# Shaping a minibinder for sulfate adenylyltransferase

The target is sulfate adenylyltransferase from Gammaproteobacteria.

Target sequence: MAVEKQYGEKARLRLLYWEKILNLPPDTPETDKLRKVNLFFNRAQFVSDIEHWGKADYWATPVELLTTNGGDCEDFSLAKYFTLRNLGIPDGKLRVTYVKALSLNQAHMVLAYYPTPDADPLILDNLTNEIKPASQRPDLYPVYSFNGSGLWLSRQKSQGRLVGTADKLDQWRQFKARLKTQLLKRSNLLGL

Starting binder: DDEDLQAAVEFKMGQAFKRLKRRHPNVKLTDKIKRALREGAREFFNGDPDYTLDDLVREVEKEL

Computed backbone of the complex, before any changes:
């Protein structure tokens, strides 16, 4: 079924623009990839999982985020993670990171980018288009993080302590399974 | 180290209780439920590598 017929022309255009992002030239600097991906996904509406999906703990795929034009902090961080991975950024440089947002006294999720293993990571956050190092984000207290290869207790200045794999997170397994199916059917979704 | 684990445990307790309350809207955070949440959150980060958030919530549901 074509996305336009089911979700409208704007949803189709958002998916086509995402395709354009996924096809950035290979020689695009990593920091430009971060900026373009952060800006692109931050255009979607920030809505609570309860209002948008009917569940507080649903992890939407990039396809679902873009077709419905909205999601919660998890949805933004996962979409950016997947897109950057597909742009060739190694998994070891990326951490989907749960934080306490101190000014809001709320759980929040961001994407951390480590140019080197011990770097002060750059933070991609749906609440701002500006990408700052974690040391310049004292409003965020990291709690734990994950990528495709691990789950870590986060420290403010280090990579943290490995405590397992992301497969301990049932939402991660469900996210991967749904995304795989959606990508296999991508030509049908776009009407191509 | 112990501080990082304690912070993560308390954070996960909150996440698990939100899921528990969604399934059981009238649940109260009694001392019994709080202890069960803490034990499960510790297992999640420092115990069995196959223990999931869903396992955590199911174990706490046994205490309702």
């Amino acid at each position: 079924m074509a996305v336009e017929k089911q979700y409208g022309e704007k949803a189709r255009l958002r998916l086509l623009y995402w395709e354009k992002i996924l096809n950035l030239p290979p020689d695009t600097p990593e920091t430009d990839k971060l900026r373009k991906v952060n800006l692109f996904f931050n255009r979607a509406q920030f809505v609570s999982d309860i209002e948008h999906w009917g569940k507080a703990d649903y992890w939407a795929t990039p396809v679902e985020l873009l077709t419905t034009n909205g999601g919660d902090c998890e949805d933004f961080s996962l979409a950016k993670y997947f897109t950057l991975r597909n742009l060739g950024i190694p998994d070891g440089k990326l951490r989907v990171t749960y934080v306490k947002a101190l000014s809001l006294n709320q759980a929040h999720m961001v994407l951390a980018y480590y140019p080197t293993p011990d770097a002060d990571p750059l933070i991609l956050d749906n609440l701002t288009n500006e990408i700052k190092p974690a040391s310049q984000r004292p409003d965020l207290y990291p709690v734990y993080s994950f990528n495709g290869s691990g789950l870590w207790l986060s420290r403010q200045k280090s990579q943290g302590r490995l405590v397992g794999t992301a497969d301990k997170l049932d939402q991660w397994r469900q996210f991967k399974a749904r995304l795989k199916t959606q990508l296999l059917k991508r030509s049908n979704l776009l009407g191509l | 180290d112990d501080e990082d684990l304690q912070a993560a445990v308390e954070f996960k307790m909150g996440q698990a209780f939100k899921r528990l309350k969604r399934r059981h809207p009238n649940v109260k955070l009694t001392d019994k439920i709080k202890r069960a949440l803490r034990e499960g959150a510790r297992e999640f980060f420092n115990g069995d590598p196959d223990y999931t958030l869903d396992d955590l919530v199911r174990e706490v549901e046994k205490e309702l």

Every structure and outcome here reflects a computer model's view of the interface, not a laboratory measurement.

## Positions across the binder's helices

Trial 1. What happens when binder Ala8 goes to Phe and Gln15 to Tyr, both in the first helix?

Prediction: The pair is deleterious, so the starting binder remains the parent sequence, on which the next swaps are made. Neither version is placed reliably on the target, so contacts cannot explain the result.

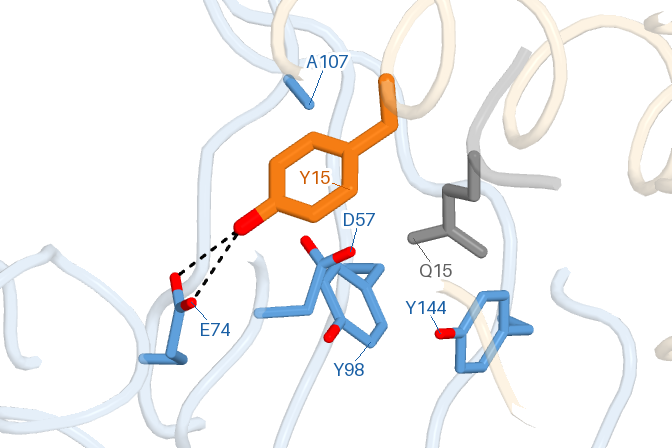
Binder Gln15 to Tyr near target Tyr98 and Tyr144, with the old side chain gray, the new one orange and target residues blue. Here and below, any dashes link polar atoms that lie close in one sampled model; some don't hold up in repeat predictions, and the text doesn't count them.

Trial 2. How does the binder fare with Arg19 to Ala, further along that helix?

Prediction: The swap is neutral and is not kept. With or without the long, positive side chain, the binder's position is uncertain.

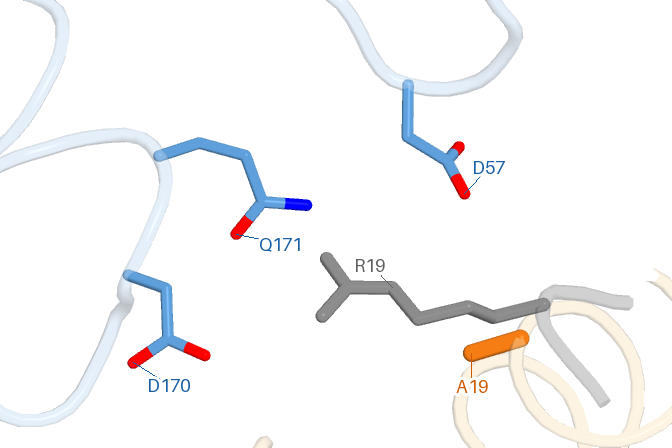
Binder Arg19 to Ala, with target Asp57, Asp170 and Gln171.

Trial 3. What about binder Ala8 to Lys together with Asp54 to Arg in the third helix?

Prediction: This more positive variant is less likely to bind, by the model, and is dropped. There is no dependable structure to show why.

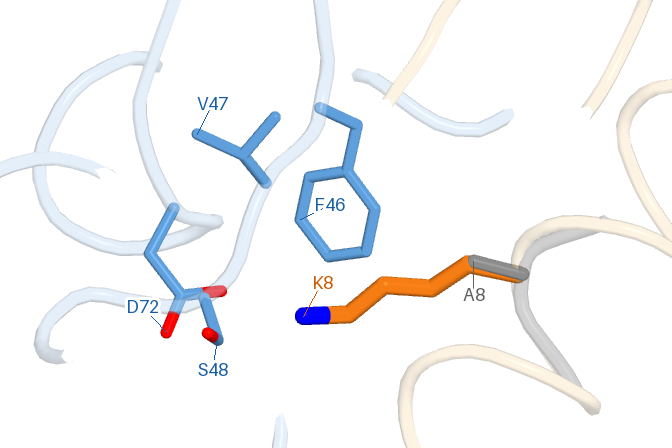
Binder Ala8 to Lys near target Phe46, Val47, Ser48 and Asp72, with the old binder overlaid on the new pose.

Trial 4. What follows from binder Lys12 to Val in the first helix and Tyr51 to Asn in a loop?

Prediction: The modelled interaction gets weaker, and the parent sequence stays. A charge and an aromatic ring go at once, with no trustworthy contacts to separate their effects.

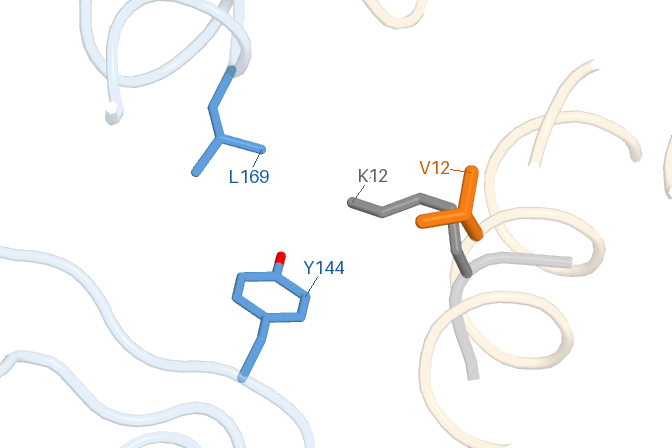
Binder Lys12 to Val, with target Tyr144 and Leu169.

Trial 5. What does binder Arg19 to Asn do?

Prediction: It is deleterious and is discarded. Alanine removes the same charge at no apparent cost, so charge loss alone is an unlikely cause. The binder's placement remains unresolved.

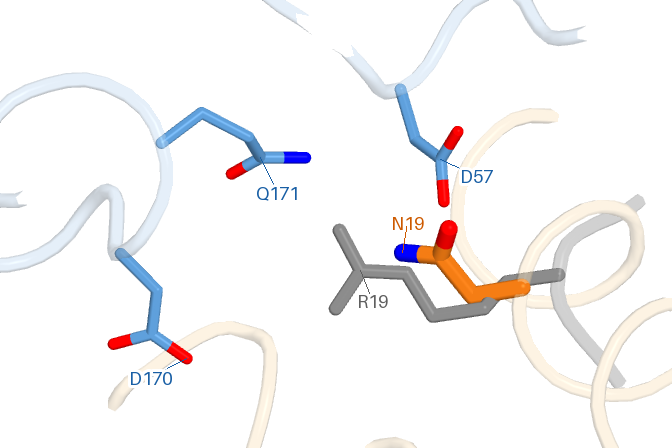
Binder Arg19 to Asn, with target Asp57, Asp170 and Gln171.

Trial 6. What is the effect of binder Asp54 to Glu?

Prediction: The swap is neutral, leaving the parent sequence unchanged. The longer acid lies near target Asp170, another negative group, but the parent sequence offers no reliable contacts for comparison.

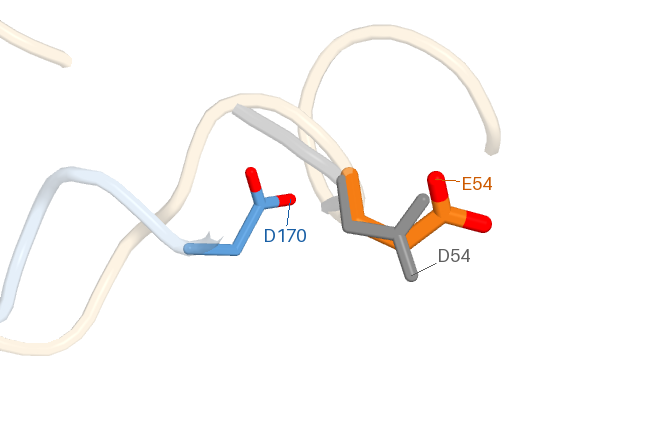
Binder Asp54 to Glu, with target Asp170.

Trial 7. How do binder Leu5 to Glu in the first helix and Arg38 to Tyr in the second fare?

Prediction: The variant is expected to bind worse and is set aside. Neither it nor the parent sequence settles convincingly on the target, so the cause is unknown.

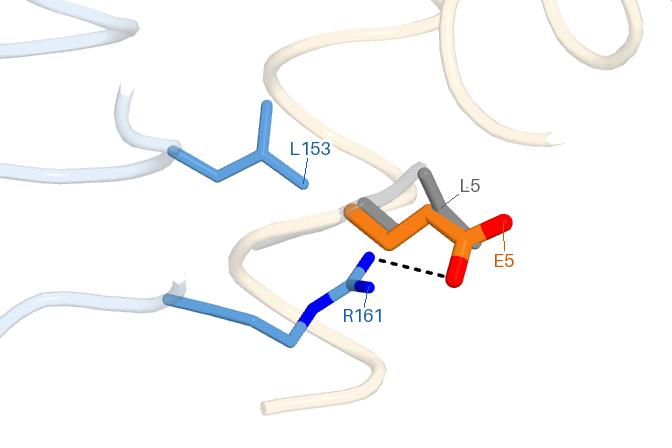
Binder Leu5 to Glu, with target Leu153 and Arg161.

## The first helix and the target's strands

Trial 8. What happens with binder Phe11 to Met, midway along the first helix?

Prediction: The swap is beneficial and enters the parent sequence. The binder, previously hard to place, now rests Met11 against target Tyr98, Ala107, Val143 and Tyr144. These strand residues form a largely nonpolar patch, which flexible methionine may fit more easily than a rigid ring does.

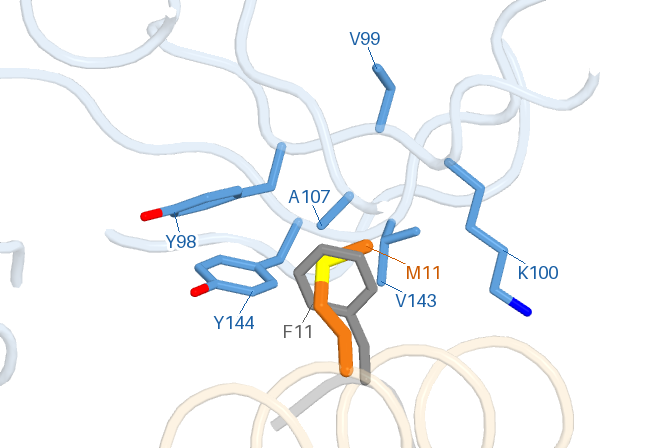
Binder Phe11 to Met, with target Tyr98, Ala107, Val143 and Tyr144.

Trial 9. What comes of binder Asp4 to Glu and Lys12 to Met in the same helix?

Prediction: The modelled interaction gets much stronger, and both swaps are carried forward. Binder Asp4 lies against target Arg155, whereas Glu4 only grazes it and target Tyr141, Leu153, Ser154 and Gln156. Binder position 12 trades a hydrogen bond to target Tyr144 for packing against that residue. Elsewhere, the backbone of binder Phe45 gains a hydrogen bond to target Arg161.

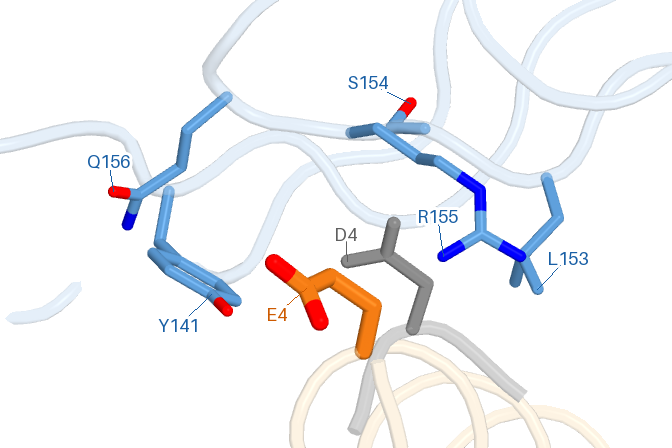
Binder Asp4 to Glu, with target Tyr141, Arg155 and Gln156.

Trial 10. What if binder Glu4 goes back to Asp?

Prediction: The reversal is neutral, and Glu4 stays. Asp4 replaces the glancing contacts with a hydrogen bond to target Tyr141. Since either acid serves, the previous gain traces mainly to binder Met12, whose long, uncharged side chain probably suits the ring of target Tyr144 better than lysine does.

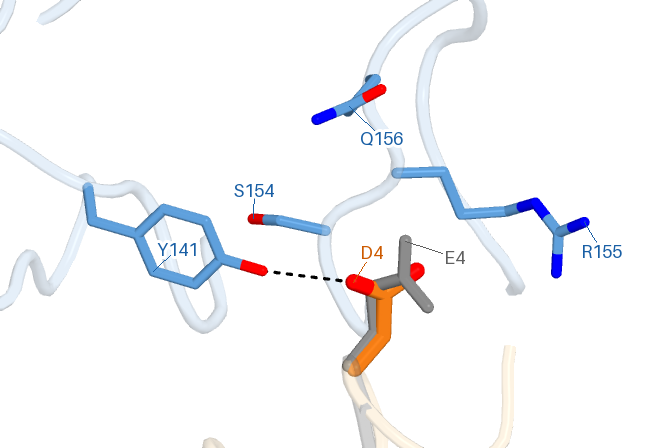
Binder Glu4 to Asp, with target Tyr141, Ser154, Arg155 and Gln156.

Trial 11. How does the binder respond to Ala7 to Val in its first helix, paired with Asp54 to Glu?

Prediction: It is more likely to bind, by the model, and becomes the parent sequence. Binder Ala7 hardly reaches target Tyr141 and Val143, while the larger Val7 nestles against both. Either acid at binder position 54 hydrogen-bonds through its backbone to target Asp170, with the like charges close together. Binder Arg22 also gains contact with target Ala56.

Better nonpolar filling by valine is a plausible explanation, but Asp54 to Glu is tested alone only in the starting binder, so the credit remains uncertain.

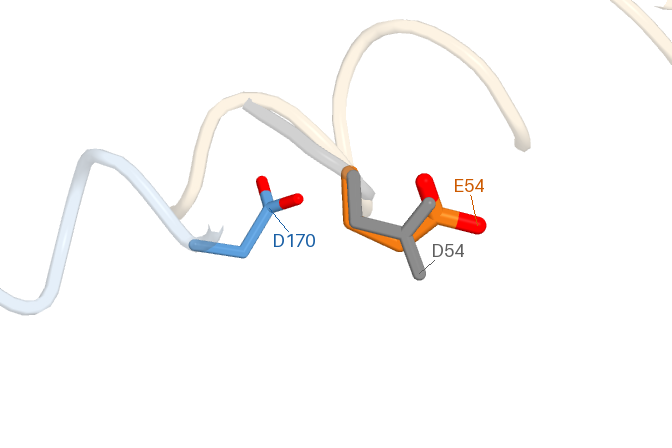
Binder Asp54 to Glu, beside target Asp170.

## Around target Lys168 and along the strands

Trial 12. What does binder Tyr51 to Phe do in the loop before the third helix?

Prediction: The swap is neutral and is not adopted. Both residues hydrogen-bond to target Lys168 through their backbone, which may be why the hydroxyl is dispensable.

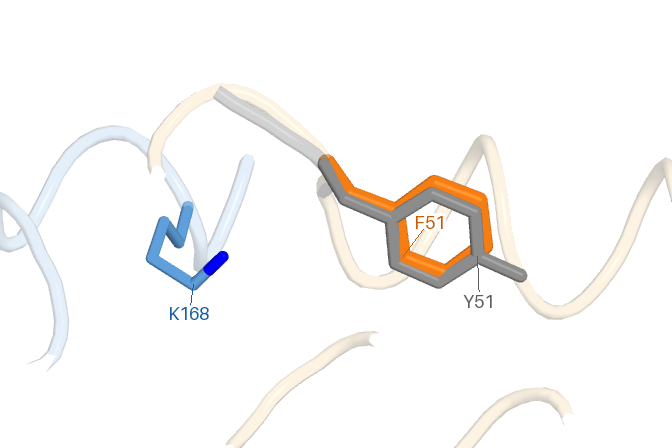
Binder Tyr51 to Phe, with target Lys168.

Trial 13. What about binder Glu4 to Ile with Phe44 to Tyr in the second helix?

Prediction: The pair is strongly deleterious and is rejected. In the parent sequence, binder Glu4 now forms a salt bridge with target Arg155 and a hydrogen bond to the backbone of target Gln156. Ile4 gives these up to lie against target Tyr141, Val143, Leu153 and Ser154. Binder Tyr44 adds hydrogen bonds to the backbone of target Lys168 and Leu169, but loses phenylalanine's packing against the latter.

Binder Gln15, Arg19 and Pro49 also lose interactions with target Tyr144, Gln171 and Lys168, respectively. The new local contacts may come at the expense of the overall fit, though neither swap can be blamed alone.

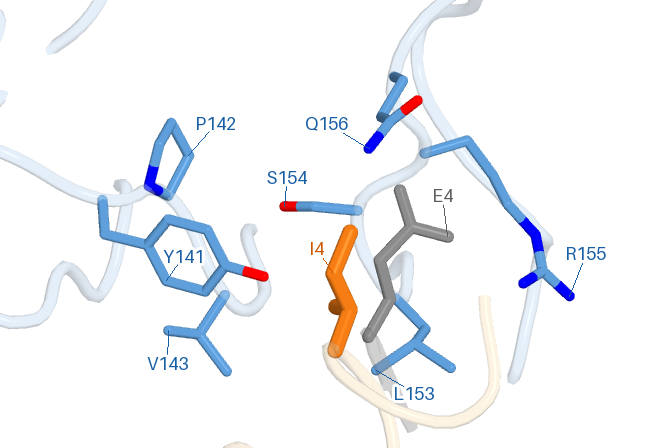
Binder Glu4 to Ile, with target Tyr141, Val143, Leu153 and Arg155.

Trial 14. What follows from binder Glu4 to Leu with Thr52 to Trp in the loop?

Prediction: The variant is expected to bind far worse, so the parent sequence stands. Binder Leu4 exchanges the acid's polar links for contact with target Tyr141, Val143 and Leu153. Binder Trp52 keeps threonine's contact with target Lys168 and also reaches target Arg173. Meanwhile, binder Leu5, Gln15 and Arg19 lose interactions with target Leu153, Tyr144 and Gln171, respectively.

Both nonpolar replacements at binder position 4 fare badly, suggesting that an acid belongs near target Arg155, although each comes with a second swap.

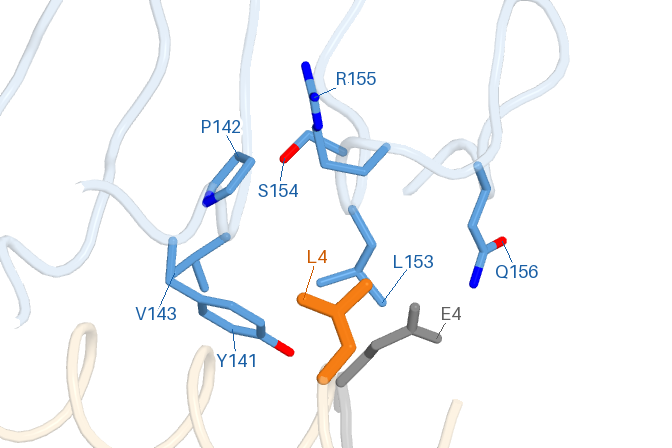
Binder Glu4 to Leu, with target Tyr141, Val143, Leu153 and Arg155.

Trial 15. What is the effect of binder Pro49 to Gly in the same loop?

Prediction: The modelled interaction gets weaker, and proline stays. Its backbone hydrogen bond to target Lys168 gives way to a faint contact. Binder Asp2 gains a salt bridge with target Arg161, but binder Phe45 and Asn46 lose their hydrogen bonds to that arginine, and binder Glu4 loses its bond to target Gln156. Proline restricts the backbone while glycine frees it, so a looser loop may unsettle the whole binder.

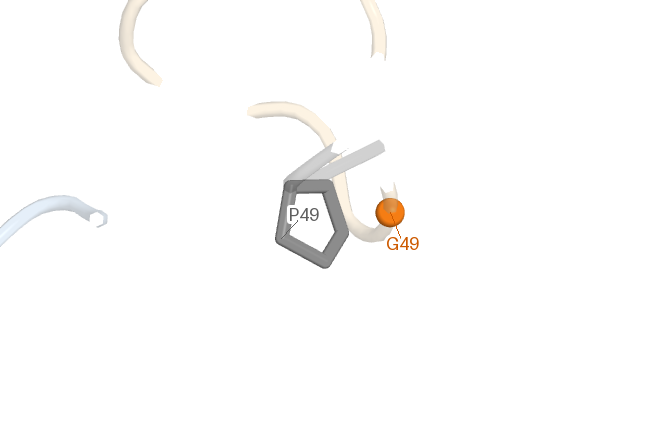
Binder Pro49 to Gly, with the old binder overlaid on the new pose and no target residue near enough to draw.

Trial 16. How do binder Tyr51 to Glu and Glu54 to Lys fare together?

Prediction: The variant is far less likely to bind, by the model, and is dropped. The original residues make backbone hydrogen bonds to target Lys168 and Asp170, whereas the variant cannot be positioned with any certainty. The new charges look complementary to those target residues, yet no dependable contacts remain to show which swap does the harm.

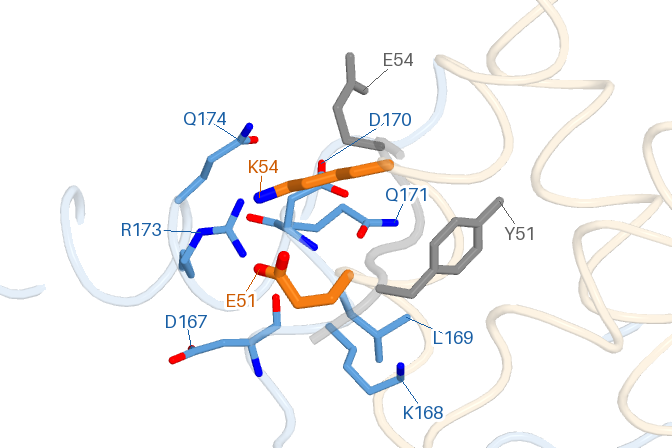
Binder Tyr51 to Glu and Glu54 to Lys near target Asp167, Lys168 and Asp170, with the variant overlaid on the earlier design's pose.

Trial 17. What happens with binder Leu5 to Tyr and, in the third helix, Leu53 to Phe?

Prediction: The pair is neutral and is not kept. Binder Tyr5 meets target Leu153 as leucine does. Binder Phe53 preserves the hydrogen bond between its backbone and that of target Lys168, and adds contact with target Leu169. Binder Glu54 settles against target Asp170, while binder Gln15 and Arg19 lose interactions with target Tyr98 and Gln171, respectively. The gains and losses may cancel.

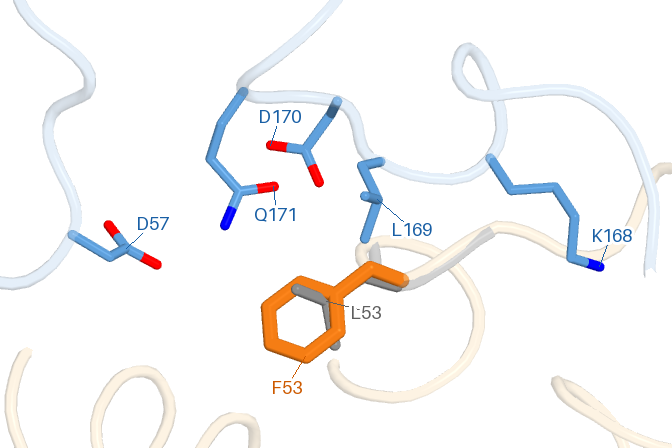
Binder Leu53 to Phe, with target Lys168, Leu169 and Asp170.

Trial 18. What comes of binder Met11 to Gln with Leu53 to Pro?

Prediction: The modelled interaction gets much weaker, and neither swap is retained. Binder Met11 spans target Tyr98, Lys100, Ala107, Val143 and Tyr144, of which polar Gln11 keeps only Val143. Binder Pro53 touches target Leu169 but loses the backbone bond to target Lys168, plausibly because proline has no amide hydrogen to donate.

Binder Gln15 gains a hydrogen bond to target Tyr98, but binder Glu4, Met12 and Phe45 lose interactions with target Gln156, Tyr144 and Arg161, respectively. Either swap, or both, could be responsible.

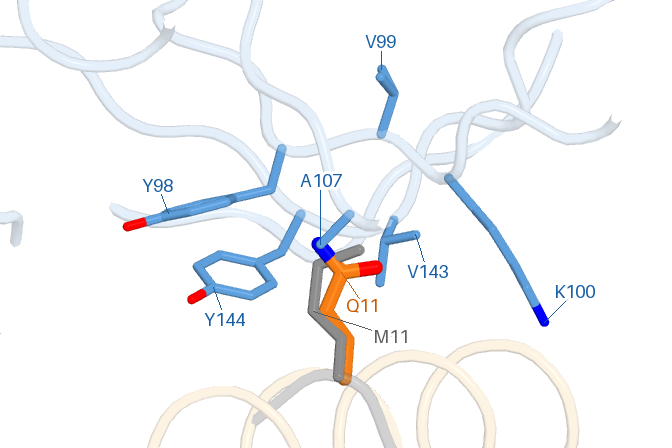
Binder Met11 to Gln, with target Tyr98, Lys100, Ala107, Val143 and Tyr144.

## The whole interface

The best design comes from trial 11 and carries Asp4 to Glu, Ala7 to Val, Phe11 to Met, Lys12 to Met and Asp54 to Glu. It is predicted to bind far better than the starting binder, and its interface is modelled with confidence.

Final binder: DDEELQVAVEMMMGQAFKRLKRRHPNVKLTDKIKRALREGAREFFNGDPDYTLEDLVREVEKEL

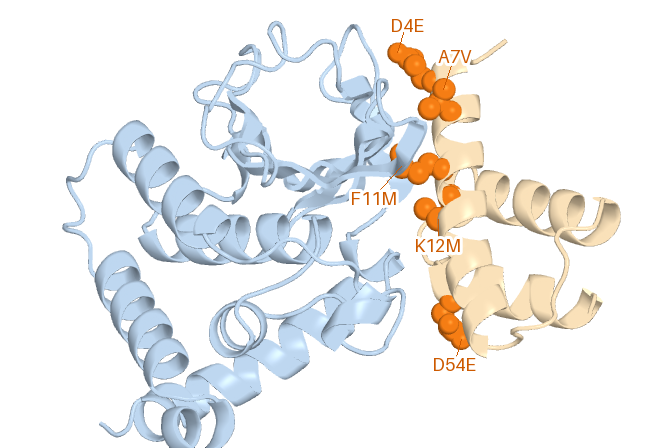
The whole final complex, with the target pale blue, the binder pale orange and side chains that differ from the start as orange spheres.

The predictions favor a nonpolar face on the binder's first helix, set against the target's strands around Tyr98, Val143 and Tyr144. Flexible methionines at binder positions 11 and 12 have the clearest support, with Val7 and Leu5 extending that face. Polar contacts flank it: an acid at binder position 4 sits near target Arg155, binder Gln15 hydrogen-bonds to target Tyr144, and binder Arg19 pairs with target Asp57 and Asp170.

In the second helix, binder Phe44 lies against target Leu151 and Leu169, and binder Phe45 against target Tyr144 and Leu153. The binder's following loop and Leu53 hold target Lys168 largely through backbone hydrogen bonds. Here the predictions favor keeping binder Pro49 and tolerate phenylalanine at position 51 or, alongside Tyr5, at 53.

The predictions disfavor glycine at binder position 49. On the less certain evidence of paired swaps, they also argue against a nonpolar residue at 4, glutamine at 11, proline at 53, and glutamate at 51 combined with lysine at 54.